A nanobody against a bacterial cupin domain, followed mutation by mutation

The target is a cupin type-2 domain-containing protein from Bacteria, a member of a family built around a small β-barrel. The structures and the effects on binding described here are all computed, so they are plausible predictions that no experiment has confirmed.

Target sequence: MTHAEDTRDPARPGPTLYPRTPLRPTPDVMARWITHPAPEGWTEPVLMEWALTGEYWLDEHAHTEYAYVLEGCLHVEVDGVTVVAQAGDTVCVPAGSVGRYYAPEHARMLGVYGPNTDGRPVRLLGFGKLEEEGSR

Starting nanobody, the first reference: DVQLQASGGGSVQAGGSLRLSCVASQNIDRFAFMGWYRQVPGSQRERVALILSGGIRYAGSVEGRFTISRDNAKNSIYLQMNNLKPEDSAVYYCRALYYYSYWGQGTQVTVSS

Residues in both chains are numbered sequentially from the first one shown. In the starting model, the nanobody sat across two neighboring parts of the target: the strand R123 to G128, and the loops and strand running from P25 to W42. From CDR1, F33 packed on the target's P27 and F127, A32 packed on V122, and R30 hydrogen-bonded to the backbone of P39 and G119. The framework residue R47 formed a salt bridge with the target's D28. In CDR2, L52 packed on L124 and F127, while S53 paired backbone to backbone with L124. In CDR3, R95 reached P27 and D28, Y99 made a backbone hydrogen bond to W33 and packed on P37 and P39, and Y100 packed on W33 and hydrogen-bonded to H36.

The first mutant carried R95→Y, near the start of CDR3. It is predicted to bind better than the starting design and became the reference. R95 had packed on the target's P27, hydrogen-bonded to its backbone and formed a salt bridge with D28; Y95 kept only the packing on P27. An aromatic ring probably suits the nonpolar proline well enough to outweigh the lost polar contacts. Elsewhere, Y99 now also packed on W33, and Y100 on H36.

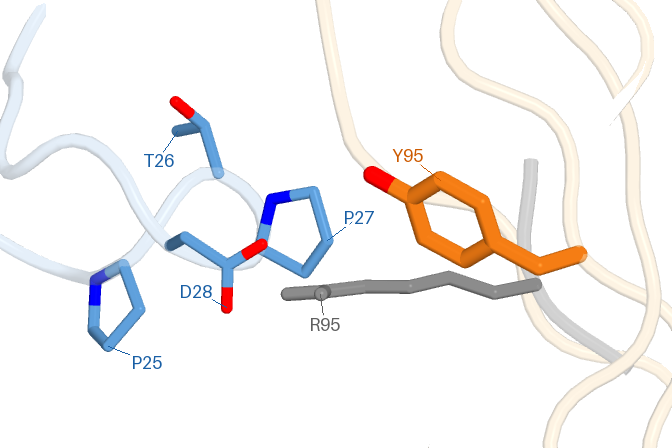
Close-up of R95→Y with the target's P25, T26, P27 and D28; the old side chain is gray, the new one orange and the target's residues blue. Here and below, any dashes link polar atoms that lie close in one sampled model; the description keeps to bonds found in a majority of the models.

Next came G54→R, in CDR2. The calculation strongly disfavored it, and the reference was kept. G54 had paired backbone to backbone with the target's L124. R54 packed on L125 instead, but its positive charge lay close to the target's R123, and repulsion between the two is a likely reason for the loss.

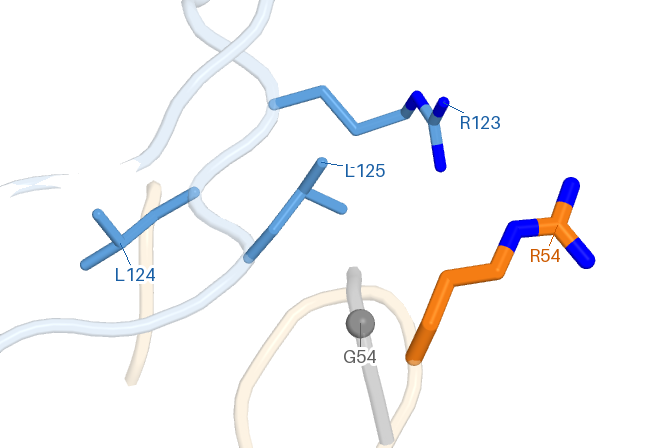
Close-up of G54→R with the target's R123, L124 and L125.

Y99→D changed the middle of CDR3. Predicted binding was far weaker, so the reference stood. Y99 had made a backbone hydrogen bond to the target's W33 and packed on W33, P37, P39 and W42. With D99 the model gave no trustworthy placement of the complex. A small, charged side chain presumably cannot replace a large aromatic one among tryptophans and prolines.

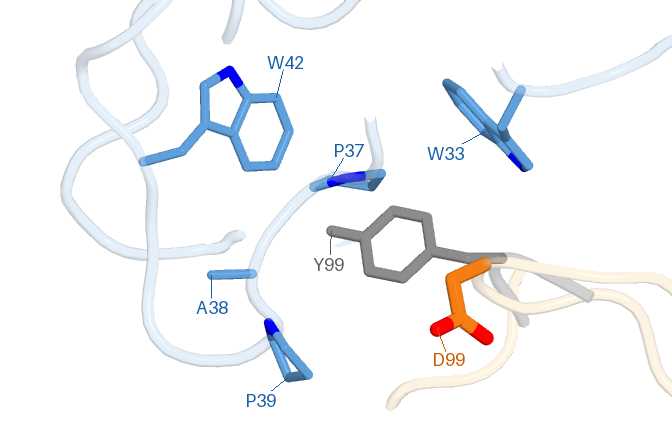
Close-up of Y99→D with the target's W33, P37, A38, P39 and W42.

The double mutant S53→A + G54→S altered two adjacent CDR2 residues. It is superior by the score, a plain predicted gain, and became the new reference. A53 kept what S53 had: packing on the target's R123 and backbone pairing with L124. S54 gave up G54's backbone pairing with L124, but its side chain hydrogen-bonded to the backbone of L125 and packed on that residue. A small, uncharged polar group seems to fit here, although the gain cannot be divided between the two mutations.

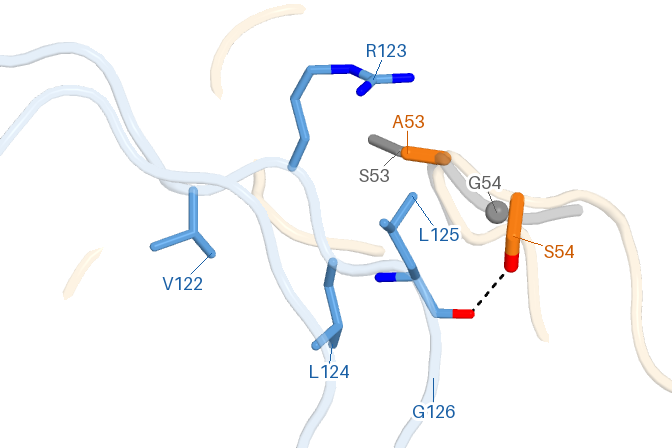
Close-up of S53→A + G54→S with the target's V122, R123, L124, L125 and G126.

F33→Y + Y100→F paired a CDR1 mutation with one in CDR3. The mutant is predicted to bind much worse, and the reference was retained. Y33 gained a hydrogen bond to the target's D28 but lost F33's packing on P27. F100 still packed on W33 and H36, and added P37, but could no longer hydrogen-bond to H36. That lost polar contact may have contributed. Still, the binder's Y37, R57 and W103 all gained contacts, so the contacts do not fully explain so large a loss, nor show which mutation caused it.

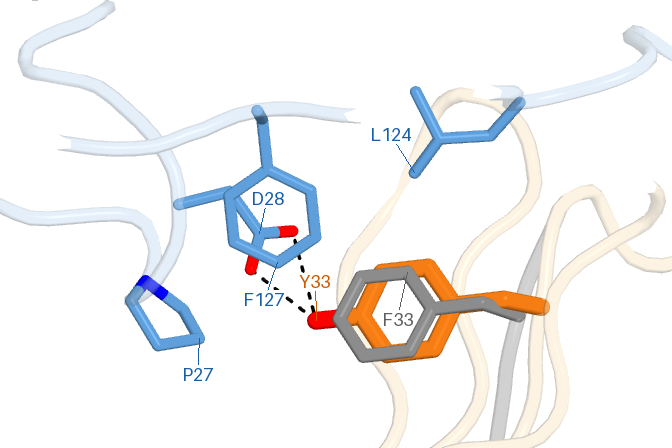
Close-up of F33→Y with the target's P27, D28, L124 and F127.

Y99→R returned to the middle of CDR3. It was inferior by a wide margin in the calculation, leaving the reference unchanged. The tyrosine's backbone hydrogen bond to W33 and its packing on the target's P37, P39 and W42 had no reliable counterpart, because the mutant's pose was uncertain. R99 is long enough to reach the surface, so the missing aromatic ring, or the added charge, is the likelier problem.

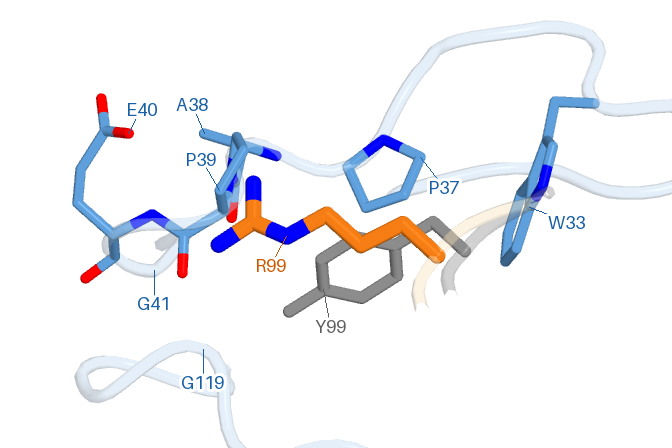
Close-up of Y99→R, laid onto the earlier design's pose, with the target's W33, P37, A38, P39, E40, G41 and G119.

Y99→K placed the other long basic residue at the same position. Again there was a large predicted loss, and the reference did not change. The same tyrosine contacts were at stake, and again the model could not settle on a pose. Like arginine, lysine brings a positive charge and no aromatic ring to a largely nonpolar patch.

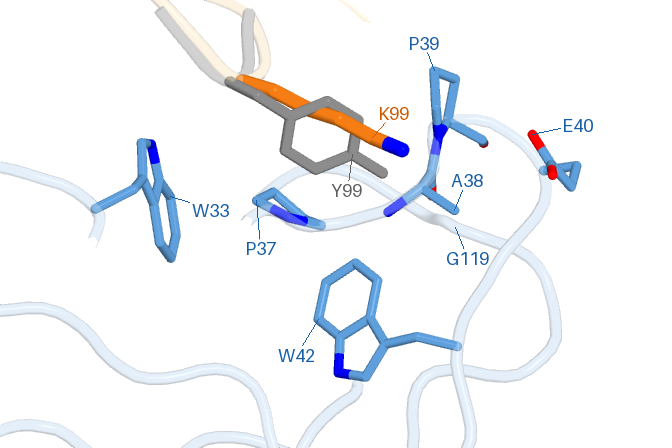
Close-up of Y99→K, laid onto the earlier design's pose, with the target's W33, P37, A38, P39, E40, W42 and G119.

F33→L + Y98→R combined a CDR1 mutation with one in CDR3. This mutant is favored by the calculation and replaced the reference. L33 packed on the same target residues as F33 had: P27, L124 and F127. Y98 had made only marginal contact with P39, whereas R98 packed on it and hydrogen-bonded to the backbone of P39 and G119. Those new polar contacts are a reasonable explanation, but the mutations were not tested apart. The binder's L97 also came to pack on T26.

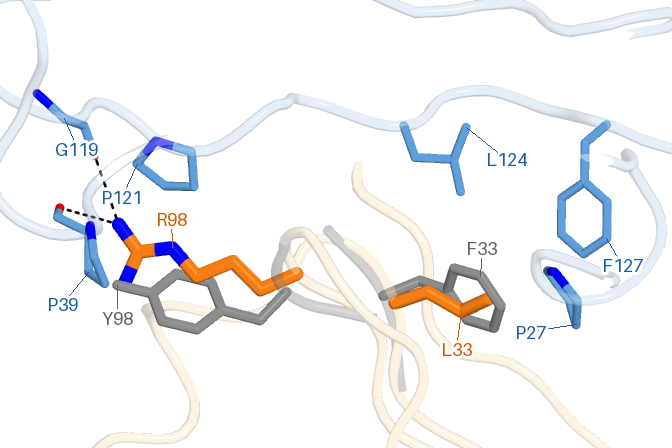
Close-up of F33→L + Y98→R with the target's P27, P39, G119, P121, L124 and F127.

R30→Y was made in CDR1. Predicted binding was essentially unchanged, and the reference was kept. By this stage R30 only grazed the target's P121, and Y30 did little more, touching P39 and P121 lightly. R98 gained packing on P121 while L97 lost its contact with T26. With so little contact before or after, a neutral result is unsurprising.

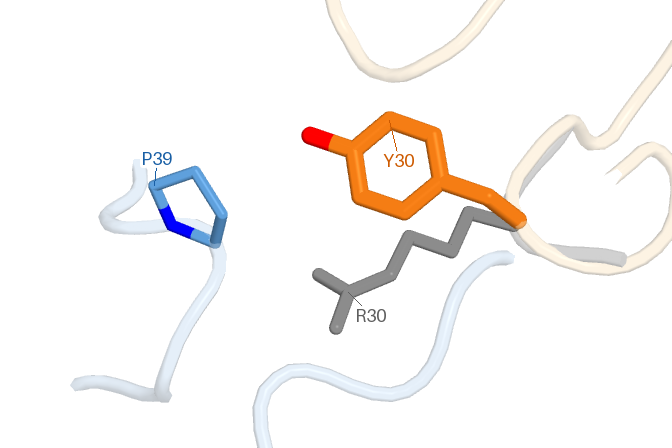
Close-up of R30→Y with the target's P39.

S101→Y enlarged a residue late in CDR3. The calculation disfavored it heavily, so the reference remained. S101 had been only lightly in contact with the target's P25 and T26. Y101 packed on T26, but L97 lost its own packing there. The bulkier side chain may simply have been too large for this spot.

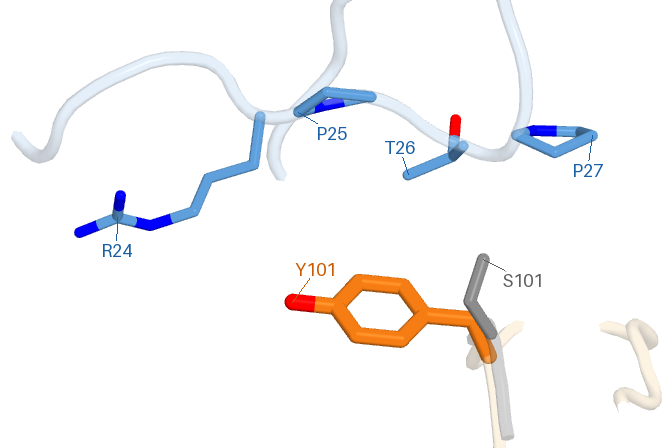
Close-up of S101→Y with the target's R24, P25, T26 and P27.

A53→Y + Y99→N changed CDR2 and CDR3 together. The pair is predicted to bind far worse, and the reference stayed in place. A53 had packed on the target's R123 and paired with the backbone of L124; Y99 had held W33, P37 and W42. Neither new residue could be placed with confidence. N99 is polar and lacks an aromatic ring, which probably hurt, but the effect of Y53 cannot be separated from it.

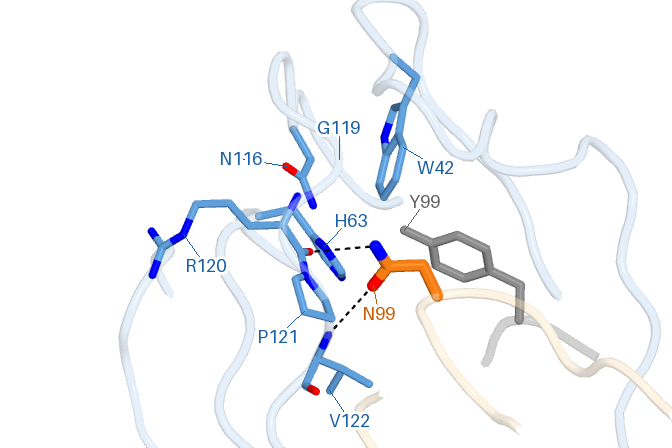
Close-up of Y99→N with the target's W42, H63, N116, G119, R120, P121 and V122.

D29→Y + R30→Y put two tyrosines side by side in CDR1. The score was about level with the reference, which was retained. Y29 packed on the target's P121, which D29 had scarcely touched, while Y30 stayed at the margin. The extra packing brought no clear predicted benefit, perhaps because it lies at the edge of the contact area.

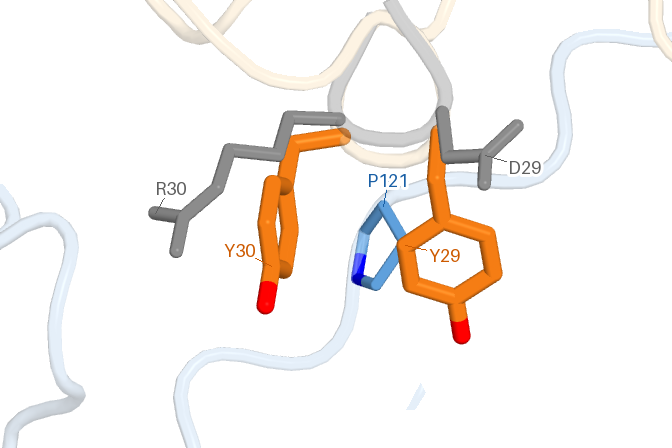
Close-up of D29→Y + R30→Y with the target's P121.

Y95→N + L97→E changed two CDR3 residues. Predicted binding fell sharply, and the reference was unaffected. Y95 had packed on the target's P27 and L97 on T26, but the mutant had no dependable pose. Both mutations replaced a largely nonpolar side chain with a more polar one, a likely cost that cannot be assigned to either alone.

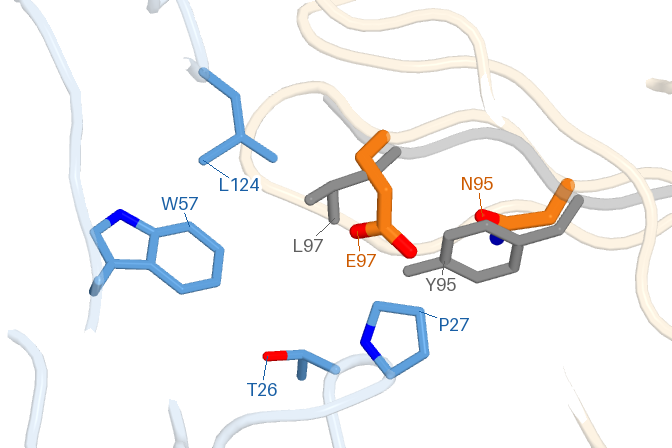
Close-up of Y95→N + L97→E with the target's T26, P27, W57 and L124.

Y99→K + S101→R introduced two positive charges into CDR3. It was much inferior by the score, and the reference was carried on. Y99's backbone hydrogen bond to W33 and its packing on the target's W33, P37 and W42 were again at risk, as was S101's light contact with P25 and T26. No clear pose emerged. Losing the aromatic ring at 99 probably mattered, as in the single lysine mutant; the share due to R101 is unknown.

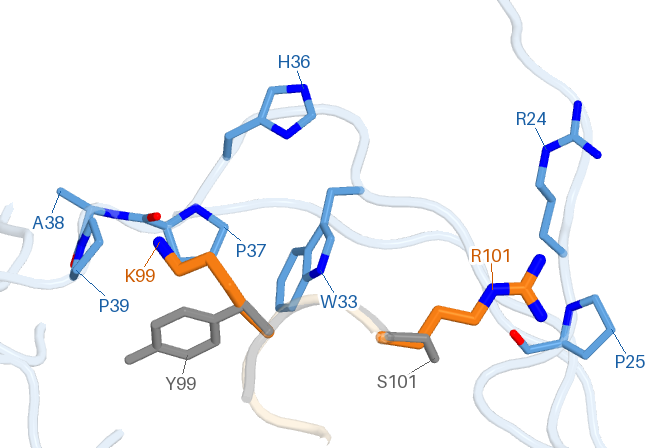
Close-up of Y99→K + S101→R, laid onto the earlier design's pose, with the target's R24, P25, W33, H36, P37, A38 and P39.

L50→K + Y99→E altered CDR2 and CDR3. A large predicted loss followed, and the reference was not replaced. The nanobody moved to a different pose, in which K50 formed a salt bridge with the target's D79, and E99 packed on Y56 and made a backbone hydrogen bond to R100. L50's packing on F127 and Y99's contacts with W33, P37 and W42 were gone. Two new charges in nonpolar contacts may have disfavored the original placement, but the data do not separate them.

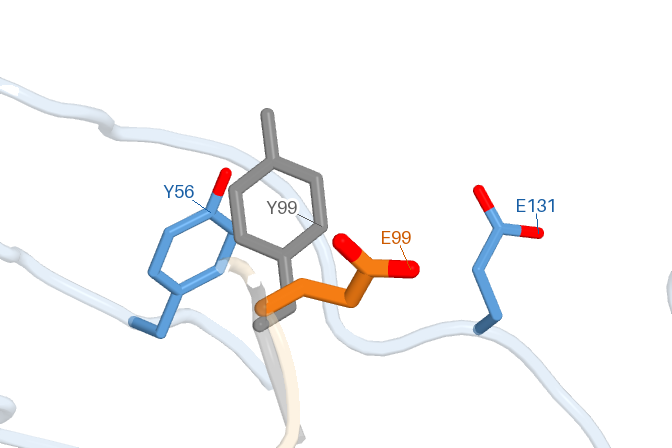
Close-up of Y99→E, with the old binder laid onto the new pose, and the target's Y56 and E131.

Y95→K restored a basic residue at the start of CDR3. It is predicted to bind worse, a plain loss, and the reference was kept. K95 formed a salt bridge with the target's D28 and hydrogen-bonded to the backbone of T26, but gave up Y95's packing on P27. Y37 and W103 gained contacts while L97 lost T26. As with the original arginine, a charge pair with D28 seems to be worth less here than an aromatic ring on P27.

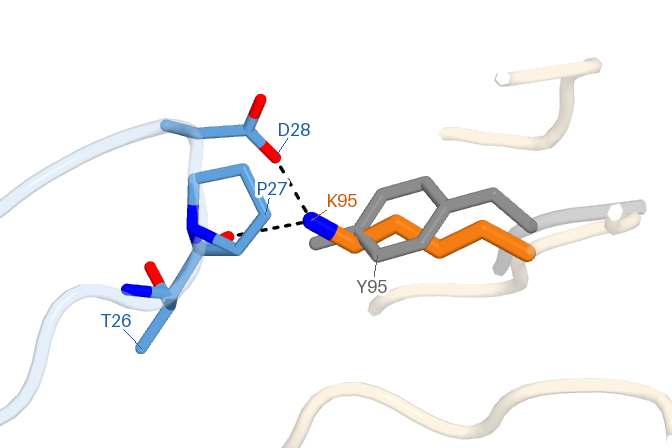
Close-up of Y95→K with the target's T26, P27 and D28.

L33→F + Y99→D joined CDR1 and CDR3. The calculation strongly disfavored the mutant, leaving the reference as it was. F33 packed on the same P27, L124 and F127 as L33. D99 kept the backbone hydrogen bond to the target's W33 and the packing on P37, but lost the packing on W33 and W42. R98 also lost its hydrogen bond to the backbone of P39. The missing aromatic contacts at 99 are the likeliest cause, in line with the earlier single aspartate mutant.

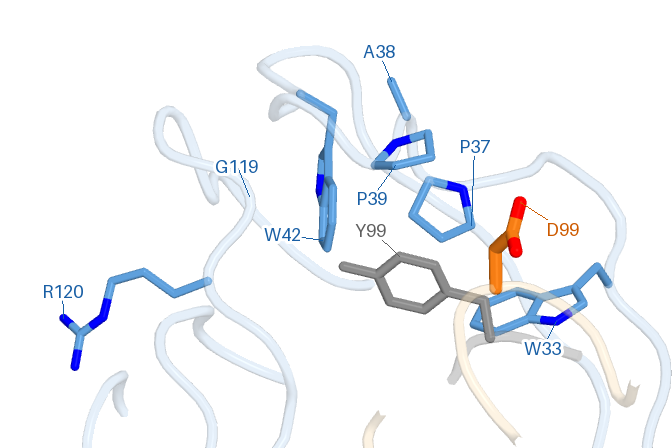
Close-up of L33→F + Y99→D, showing Y99→D with the target's W33, P37, A38, P39, W42, G119 and R120.

The best design overall was therefore the mutant that added F33→L + Y98→R to R95→Y and S53→A + G54→S. Its predicted binding is far stronger than that of the starting design, and its modelled interface is confident.

Final sequence: DVQLQASGGGSVQAGGSLRLSCVASQNIDRFALMGWYRQVPGSQRERVALILASGIRYAGSVEGRFTISRDNAKNSIYLQMNNLKPEDSAVYYCYALRYYSYWGQGTQVTVSS

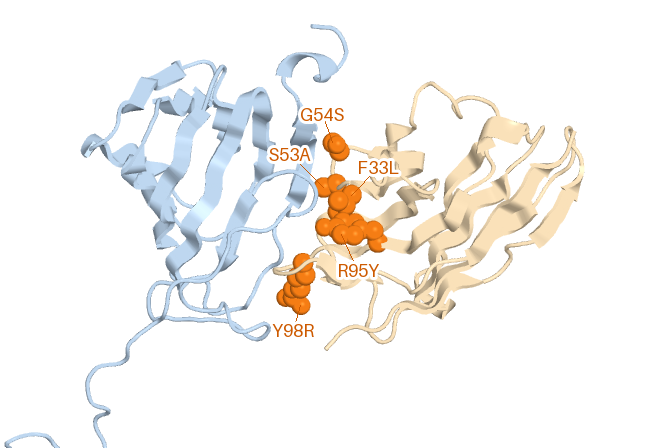
The whole final complex, with the target in pale blue, the binder in pale orange, and the side chains that differ from the start as orange spheres.

What the predictions favor for this target is a mostly nonpolar, partly aromatic binding surface with a few well-placed polar contacts. Position 99 is the clearest case. Tyrosine packs there among W33, P37 and W42, and aspartate, arginine and lysine each brought large predicted losses on their own; asparagine and glutamate failed too, though only in pairs. Other aromatic residues were not tried. At 95, tyrosine on P27 is preferred to arginine or lysine, even though both can pair with D28.

At 33, leucine and phenylalanine make the same contacts with P27, L124 and F127, and neither was compared alone. Leucines at 50 and 52 add nonpolar packing around F127, and L97 does so at T26. Charges at 50 and 97 appeared only in failed pairs, so caution there is sensible but unproven. Y100 offers both a ring for W33 and a hydrogen bond to H36, and losing the latter coincided with a large loss in a double mutant.

Polar groups seem most useful where they meet the target's exposed backbone: serine at 54 with L125, and arginine at 98 with P39 and G119, both from winning pairs. R47, never varied, supplies a salt bridge to D28. A small residue is favored at 101, and arginine is best avoided at 54, near R123. Positions 29 and 30 tolerate tyrosine but offer little predicted gain.